Substitutions in a nanobody directed against an Mrr domain protein

The target was a restriction endonuclease type IV Mrr domain-containing protein from Spirosomataceae.

Target sequence: MDKTKHIEKTIAWAQKNGFDNIKADIEGYDQPFAYERAADQQKFTPDVTGVSYSKKCFFEVTLKALDSQNSITKLTLLNELAKIKNSRLYLMAPTGNLKYAKEILETASLTNAEVVRI

Starting nanobody, numbered sequentially along the chain: QVQLVESGGGLVQAGGSLRLSCAASESLDNLLLMGWFRQAPGPEREFVATILPGFNITYYRNSVKGRFTISRDNAKNTVYLQMNNMKPEDTAVYYCAARKFNSPGSKDGYDYWGQGTQVTVSS

Predicted complex (target, then binder):
């Protein structure tokens, strides 16, 4: 499943909503910092990051078709990092994924996150 | 349920060091967060340090940065707080705390707490 189109929409949304220093996990952008799980060296790279009020926020394209234990781990990690830094995680929900994104917000207890329709 | 047992508290001179241990009843790989809090007489329990043990990512209260180090030992299911250059204001009961993945977190993000271990720093 290719996120490229949705990441591009996410970048546009972040720019329009006042975020700067945009990094994205696609060609043509500076890559966001990748977090590595110690047990198996699995890397988790945010889809997009941006800065607002000197706080780094995370933006994750949230697709039902890509639901997995690793996708939930990634969202949980980014939610906790955002919480510690007093910033936010945005679950970017394309058409057909809004209900899934809202369900994940609840079931994974993502208390520092909100859903954005894109 | 996760059981947490703190040890290593005691009396230490100002400028001295102590190492606290927190043994967890299950694998650290099942824990999203582990951390240390402390409570002196009077005010509320305050944050000291946290680790995301699966990622070895650590955060510290500003007043302890450079003096305290949180670390993990997977084989012993134990998290440590190494406290160096201790000051009288570090005197408190120290509590270990944890949160599992996918648990219903409390407002502070930690669901399981130890009973505490006393640390006293004499001048």
């Amino acid at each position: 499943m290719d996120k490229t189109k949705h990441i591009e929409k996410t970048i546009a949304w972040a720019q329009k909503n006042g975020f700067d220093n945009i990094k994205a996990d696609i060609e043509g952008y500076d890559q966001p910092f990748a977090y590595e799980r110690a047990a198996d060296q699995q890397k988790f790279t945010p889809d997009v990051t941006g800065v607002s009020y000197s706080k780094k926020c995370f933006f994750e394209v949230t697709l039902k078709a890509l639901d997995s234990q690793n996708s939930i781990t990634k969202l949980t990690l980014l939610n906790e990092l955002a919480k510690i830094k007093n910033s936010r995680l945005y679950l970017m929900a394309p058409t057909g994924n809004l209900k899934y994104a809202k369900e994940i917000l609840e079931t994974a207890s993502l208390t520092n996150a909100e859903v954005v329709r894109i | 349920q996760v059981q947490l047992v703190e040890s290593g508290g005691g009396l230490v001179q100002a400028g001295g060091s102590l190492r606290l241990s927190c043994a967890a009843s299950e694998s650290l790989d099942n824990l999203l967060l582990m951390g240390w809090f402390r409570q002196a007489p009077g005010p509320e329990r305050e944050f000291v340090a946290t680790i995301l043990p699966g990622f070895n990512i650590t955060y510290y209260r500003n007043s302890v940065k450079g003096r305290f180090t949180i670390s993990r030992d997977n084989a012993k299911n134990t998290v440590y707080l190494q406290m160096n250059n201790m000051k009288p204001e570090d005197t408190a009961v120290y509590y270990c705390a944890a949160r599992k993945f996918n648990s219903p977190g409390s407002k502070d993000g930690y669901d399981y707490w130890g009973q505490g271990t006393q640390v006293t720093v004499s001048s």

All structures, and all gains, losses and neutral effects described here, were computed rather than measured.

Carrying Leu32 to Gln in CDR1, the binder was predicted to bind far more weakly than the starting sequence. Leu32 had rested against the target's helical Thr76 and Glu80, whereas the variant could not be placed reliably. A polar amide probably replaced this nonpolar packing poorly.

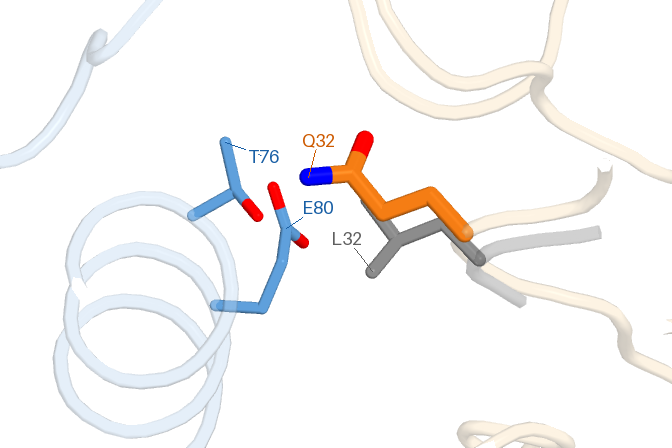
Leu32 to Gln beside target Thr76 and Glu80, with the old side chain gray, the new one orange and target residues blue. In every panel, a dashed line is a polar contact in that particular model; the discussion ignores those that don't recur across predictions.

With the parent sequence as the baseline, Ser103 to Thr in CDR3 left predicted affinity about the same. Both residues only grazed the target's loop residue Ser109, so the added methyl group apparently had little to engage. Serine was retained.

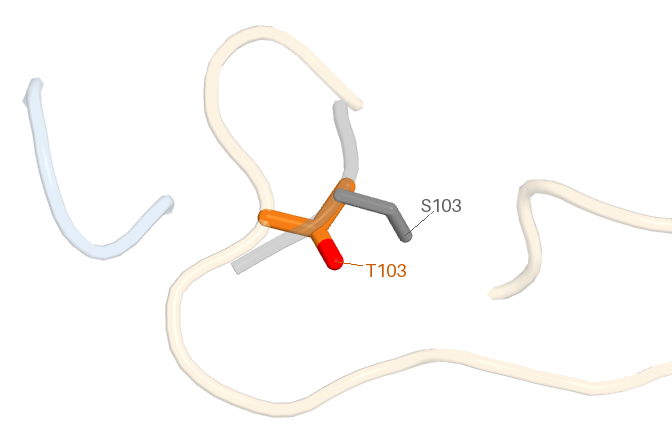
Ser103 to Thr, with no target residue near enough to be drawn.

Within the binder, Phe55 to Glu in CDR2 and Gly109 to Asp in CDR3 together sharply decreased predicted affinity. Phe55 had lain against the target's strand residues Glu36, Arg37 and Phe44 and its helical Leu77, while Gly109 had only brushed target Lys83. No dependable binding mode emerged. Burying a carboxylate in place of a phenyl ring was plausibly costly, although the substitutions were not separated.

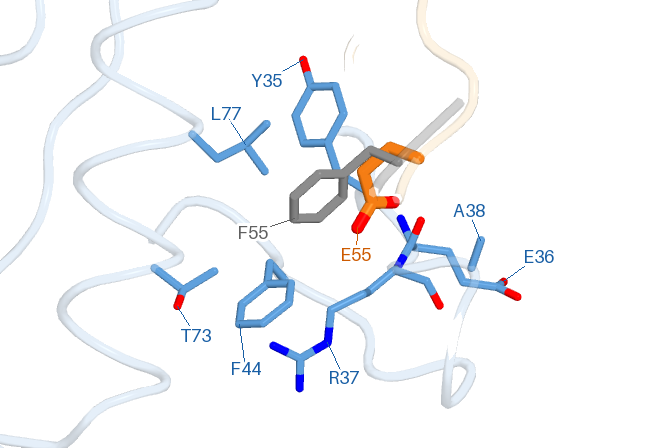
Phe55 to Glu, overlaid on the parent pose, among target Glu36, Arg37, Phe44 and Leu77.

Carrying Phe55 to Met and, in CDR3, Lys107 to Trp, the binder was predicted to be severely impaired. Its position on the target became uncertain. Lys107 had made no consistent contact, which cast suspicion on the loss of the well-packed Phe55 ring, but this pair could not establish the cause.

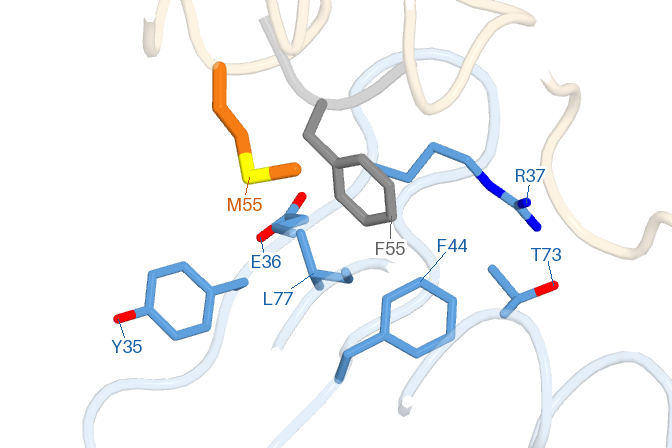
Phe55 to Met among target Glu36, Arg37, Phe44 and Leu77.

Against the same parent sequence, Gly54 to Ala and Tyr59 to Phe, both in CDR2, raised predicted affinity. Ala54 preserved the backbone-to-backbone hydrogen bond with the target's loop residue Ala38, and Phe59 packed, like the tyrosine, against helical Leu81, Ile84 and Lys85. These unchanged contacts did not explain the gain. Alanine may have stiffened the loop, or phenylalanine may have better suited a largely nonpolar patch. Both were carried forward.

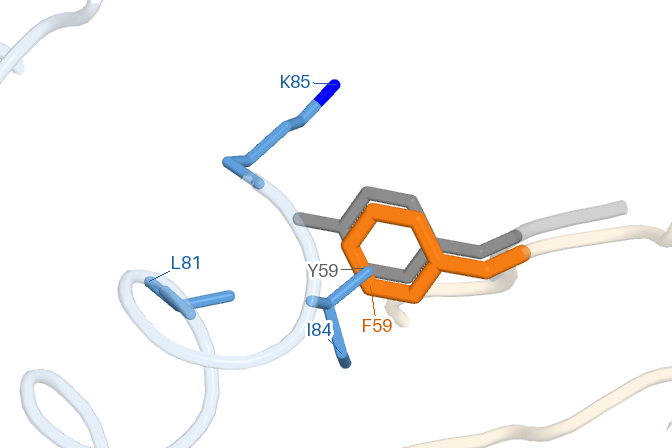
Tyr59 to Phe against target Leu81, Ile84 and Lys85.

The combination of Leu32 to Tyr and Ala54 to Leu greatly decreased the binder's predicted affinity. Tyr32 still met target Thr76 and Glu80, and Leu54 kept the bond to Ala38. Elsewhere, however, binder Phe55 gained contact with target Thr73, while binder Ile57 lost Tyr35 and Leu81. One or both larger side chains may have shifted CDR2.

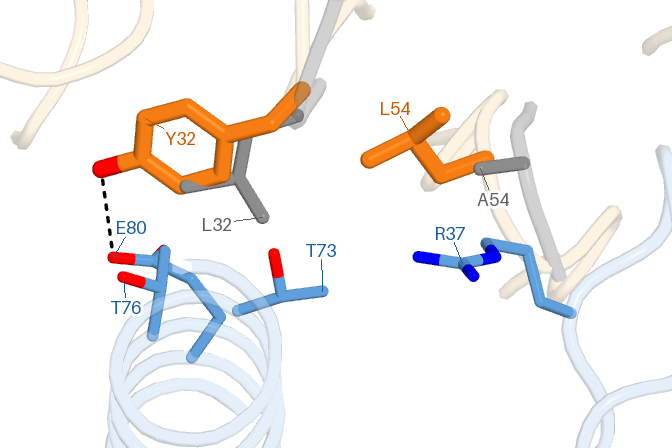
Leu32 to Tyr and Ala54 to Leu near target Arg37, Thr73, Thr76 and Glu80.

Carrying Phe55 to Arg, the binder was expected to bind much less well than the parent sequence. The ring's packing between the target's strands and helix gave way to no credible arrangement. A flexible, charged side chain presumably suited neither the nonpolar Phe44 and Leu77 nor the like-charged Arg37.

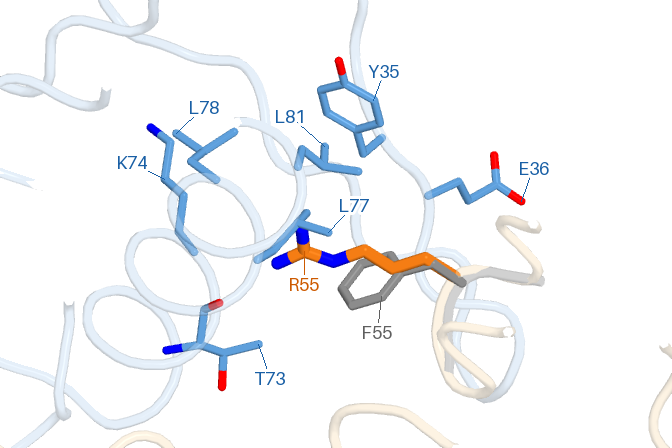
Phe55 to Arg, overlaid on the parent pose, near target Tyr35, Glu36, Thr73 and Leu77.

Relative to the parent sequence, Phe101 to Trp in CDR3 raised computed affinity. Both rings lay against the target's Thr73 and Thr76, about one helical turn apart. With no new partner gained, the broader indole may simply have covered these threonines more fully. Trp101 joined the parent sequence.

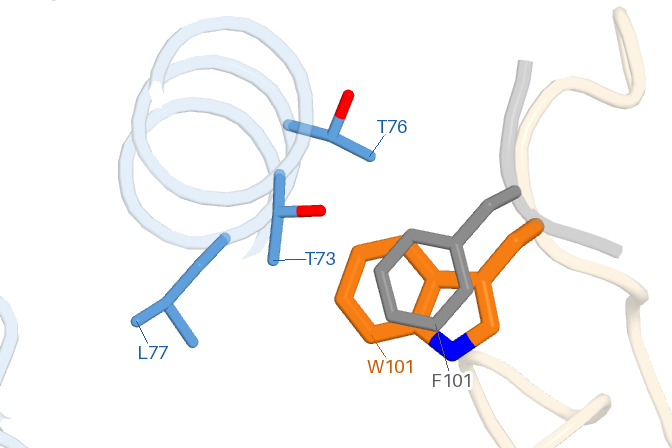
Phe101 to Trp beside target Thr73, Thr76 and Leu77.

Within the binder's CDR1, Leu33 to Phe markedly decreased predicted affinity. Leucine had scarcely reached target Glu80, whereas phenylalanine packed against it. The added contact did not account for the loss, though the ring may have crowded the carboxylate or disturbed the binder's own loops.

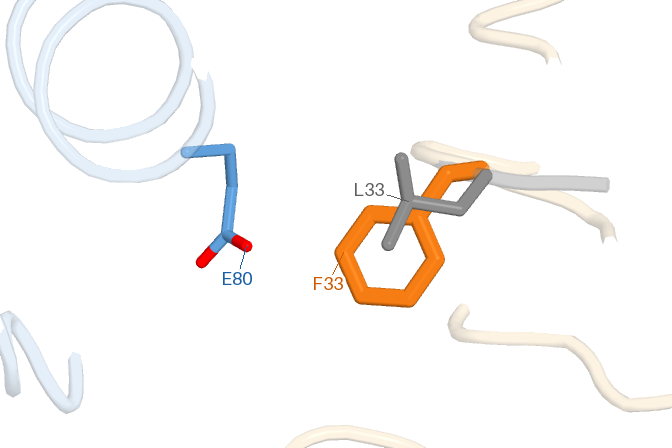
Leu33 to Phe beside target Glu80.

Carrying Ala54 to Trp, the binder was strongly impaired in predicted binding. The backbone bond to target Ala38 survived and the indole added packing with Arg37 and Thr73, but binder Trp101 lost its own contact with Thr73. Together with the earlier leucine-containing variant, this suggested that bulk at position 54 displaced useful packing nearby.

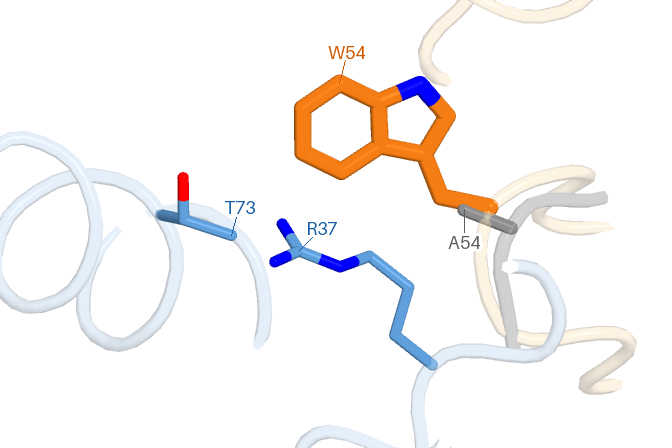
Ala54 to Trp beside target Arg37 and Thr73.

With the parent sequence as the baseline, Gly105 to Glu in CDR3 raised predicted affinity. Glycine had made no lasting contact, whereas glutamate formed a salt bridge with the target's helical Lys83 and a hydrogen bond to its loop residue Thr111. The carboxylate thus appeared to extend the interface to two complementary polar partners, and it was retained.

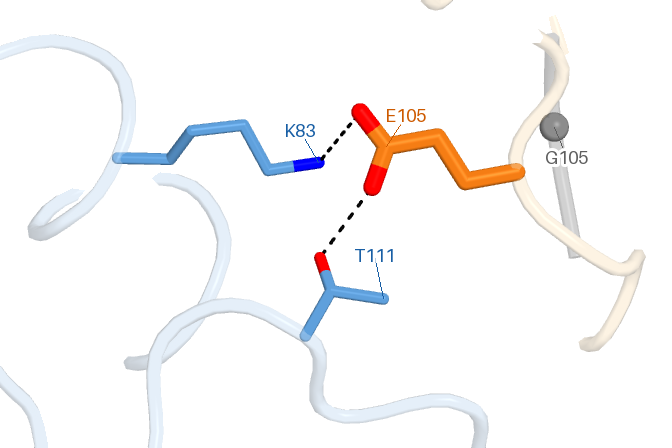
Gly105 to Glu with target Lys83 and Thr111.

In the binder, Phe55 to His caused a large fall in predicted affinity. Phe55 had by now been contacting target Tyr35 as well as Glu36, Arg37, Phe44 and Leu77, but the histidine variant had no well-defined placement. Aromaticity alone seemed insufficient, imidazole being smaller and more polar than a phenyl ring.

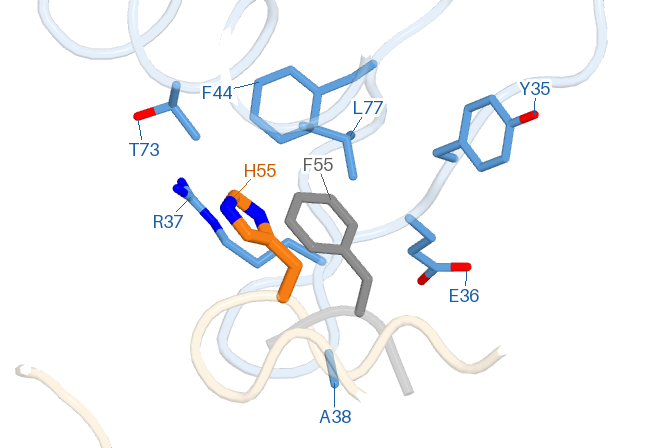
Phe55 to His among target Tyr35, Glu36, Arg37, Phe44 and Leu77.

Carrying Phe59 to Val, the binder was predicted to bind less well than the parent sequence. Phenylalanine had spanned target Leu81, Ile84 and Lys85, while valine reached only Ile84. The short side chain probably left too much of this patch uncovered.

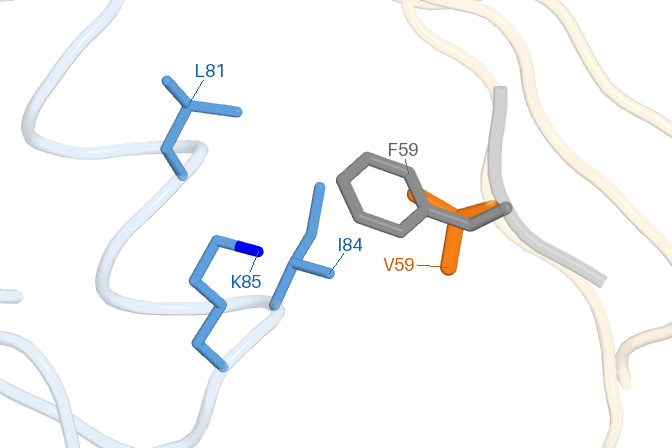
Phe59 to Val near target Leu81, Ile84 and Lys85.

Compared with the same parent sequence, Phe59 to Ile lowered predicted affinity. Despite its extra carbon, isoleucine too retained only target Ile84 and lost Leu81 and Lys85. The site therefore appeared to require the reach of a ring in addition to hydrophobicity.

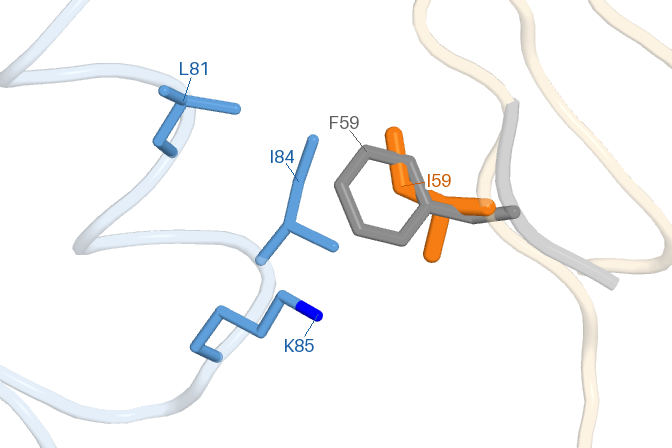
Phe59 to Ile near target Leu81, Ile84 and Lys85.

Within the binder, Phe55 to Met on its own greatly decreased predicted affinity. The phenyl ring's packing from target Tyr35 to Leu77 was again replaced by an uncertain placement. Methionine was thus damaging even without Trp107, probably because a flexible nonpolar chain could not reproduce a flat, rigid surface.

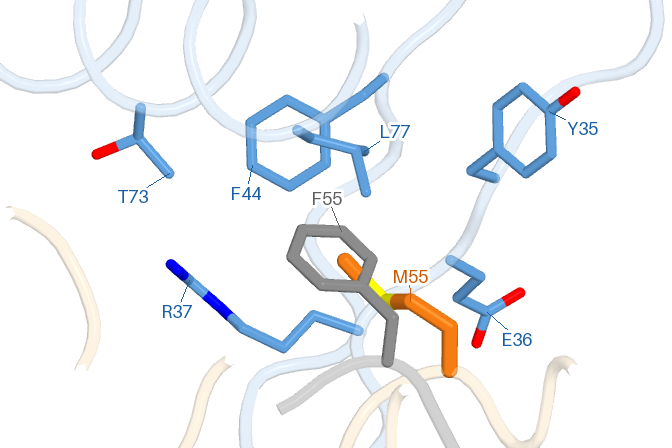
Phe55 to Met among target Tyr35, Glu36, Arg37, Phe44 and Leu77.

The best design combined Gly54 to Ala, Tyr59 to Phe, Phe101 to Trp and Gly105 to Glu. It was predicted to bind far better than the starting nanobody, with a confidently modelled interface.

Final sequence: QVQLVESGGGLVQAGGSLRLSCAASESLDNLLLMGWFRQAPGPEREFVATILPAFNITFYRNSVKGRFTISRDNAKNTVYLQMNNMKPEDTAVYYCAARKWNSPESKDGYDYWGQGTQVTVSS

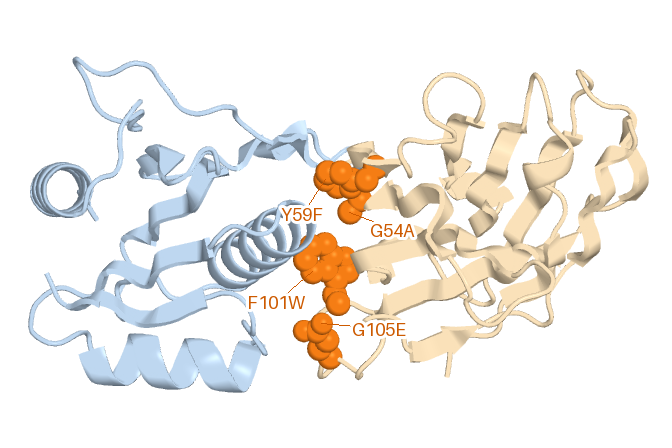
The final complex, with the target pale blue, the binder pale orange and the substituted side chains as orange spheres.

Overall, the predictions favored a binder that covered the target's helix and neighboring strands with aromatic rings. Phenylalanine at binder position 55, against target Tyr35, Glu36, Arg37, Phe44 and Leu77, tolerated none of the replacements tried. Position 59 called for a ring spanning Leu81, Ile84 and Lys85, and position 101 for tryptophan over Thr73 and Thr76. Binder Leu32 on Thr76 and Glu80, and Ile57 on Tyr35 and Leu81, completed the packing. Polar contacts were best supplied by a small residue at 54, bonded through its backbone to Ala38, and by glutamate at 105, paired with Lys83 and Thr111. The predictions disfavored glutamine at 32, short branched side chains at 59, and added bulk at 33 or 54, even where that bulk created new contacts.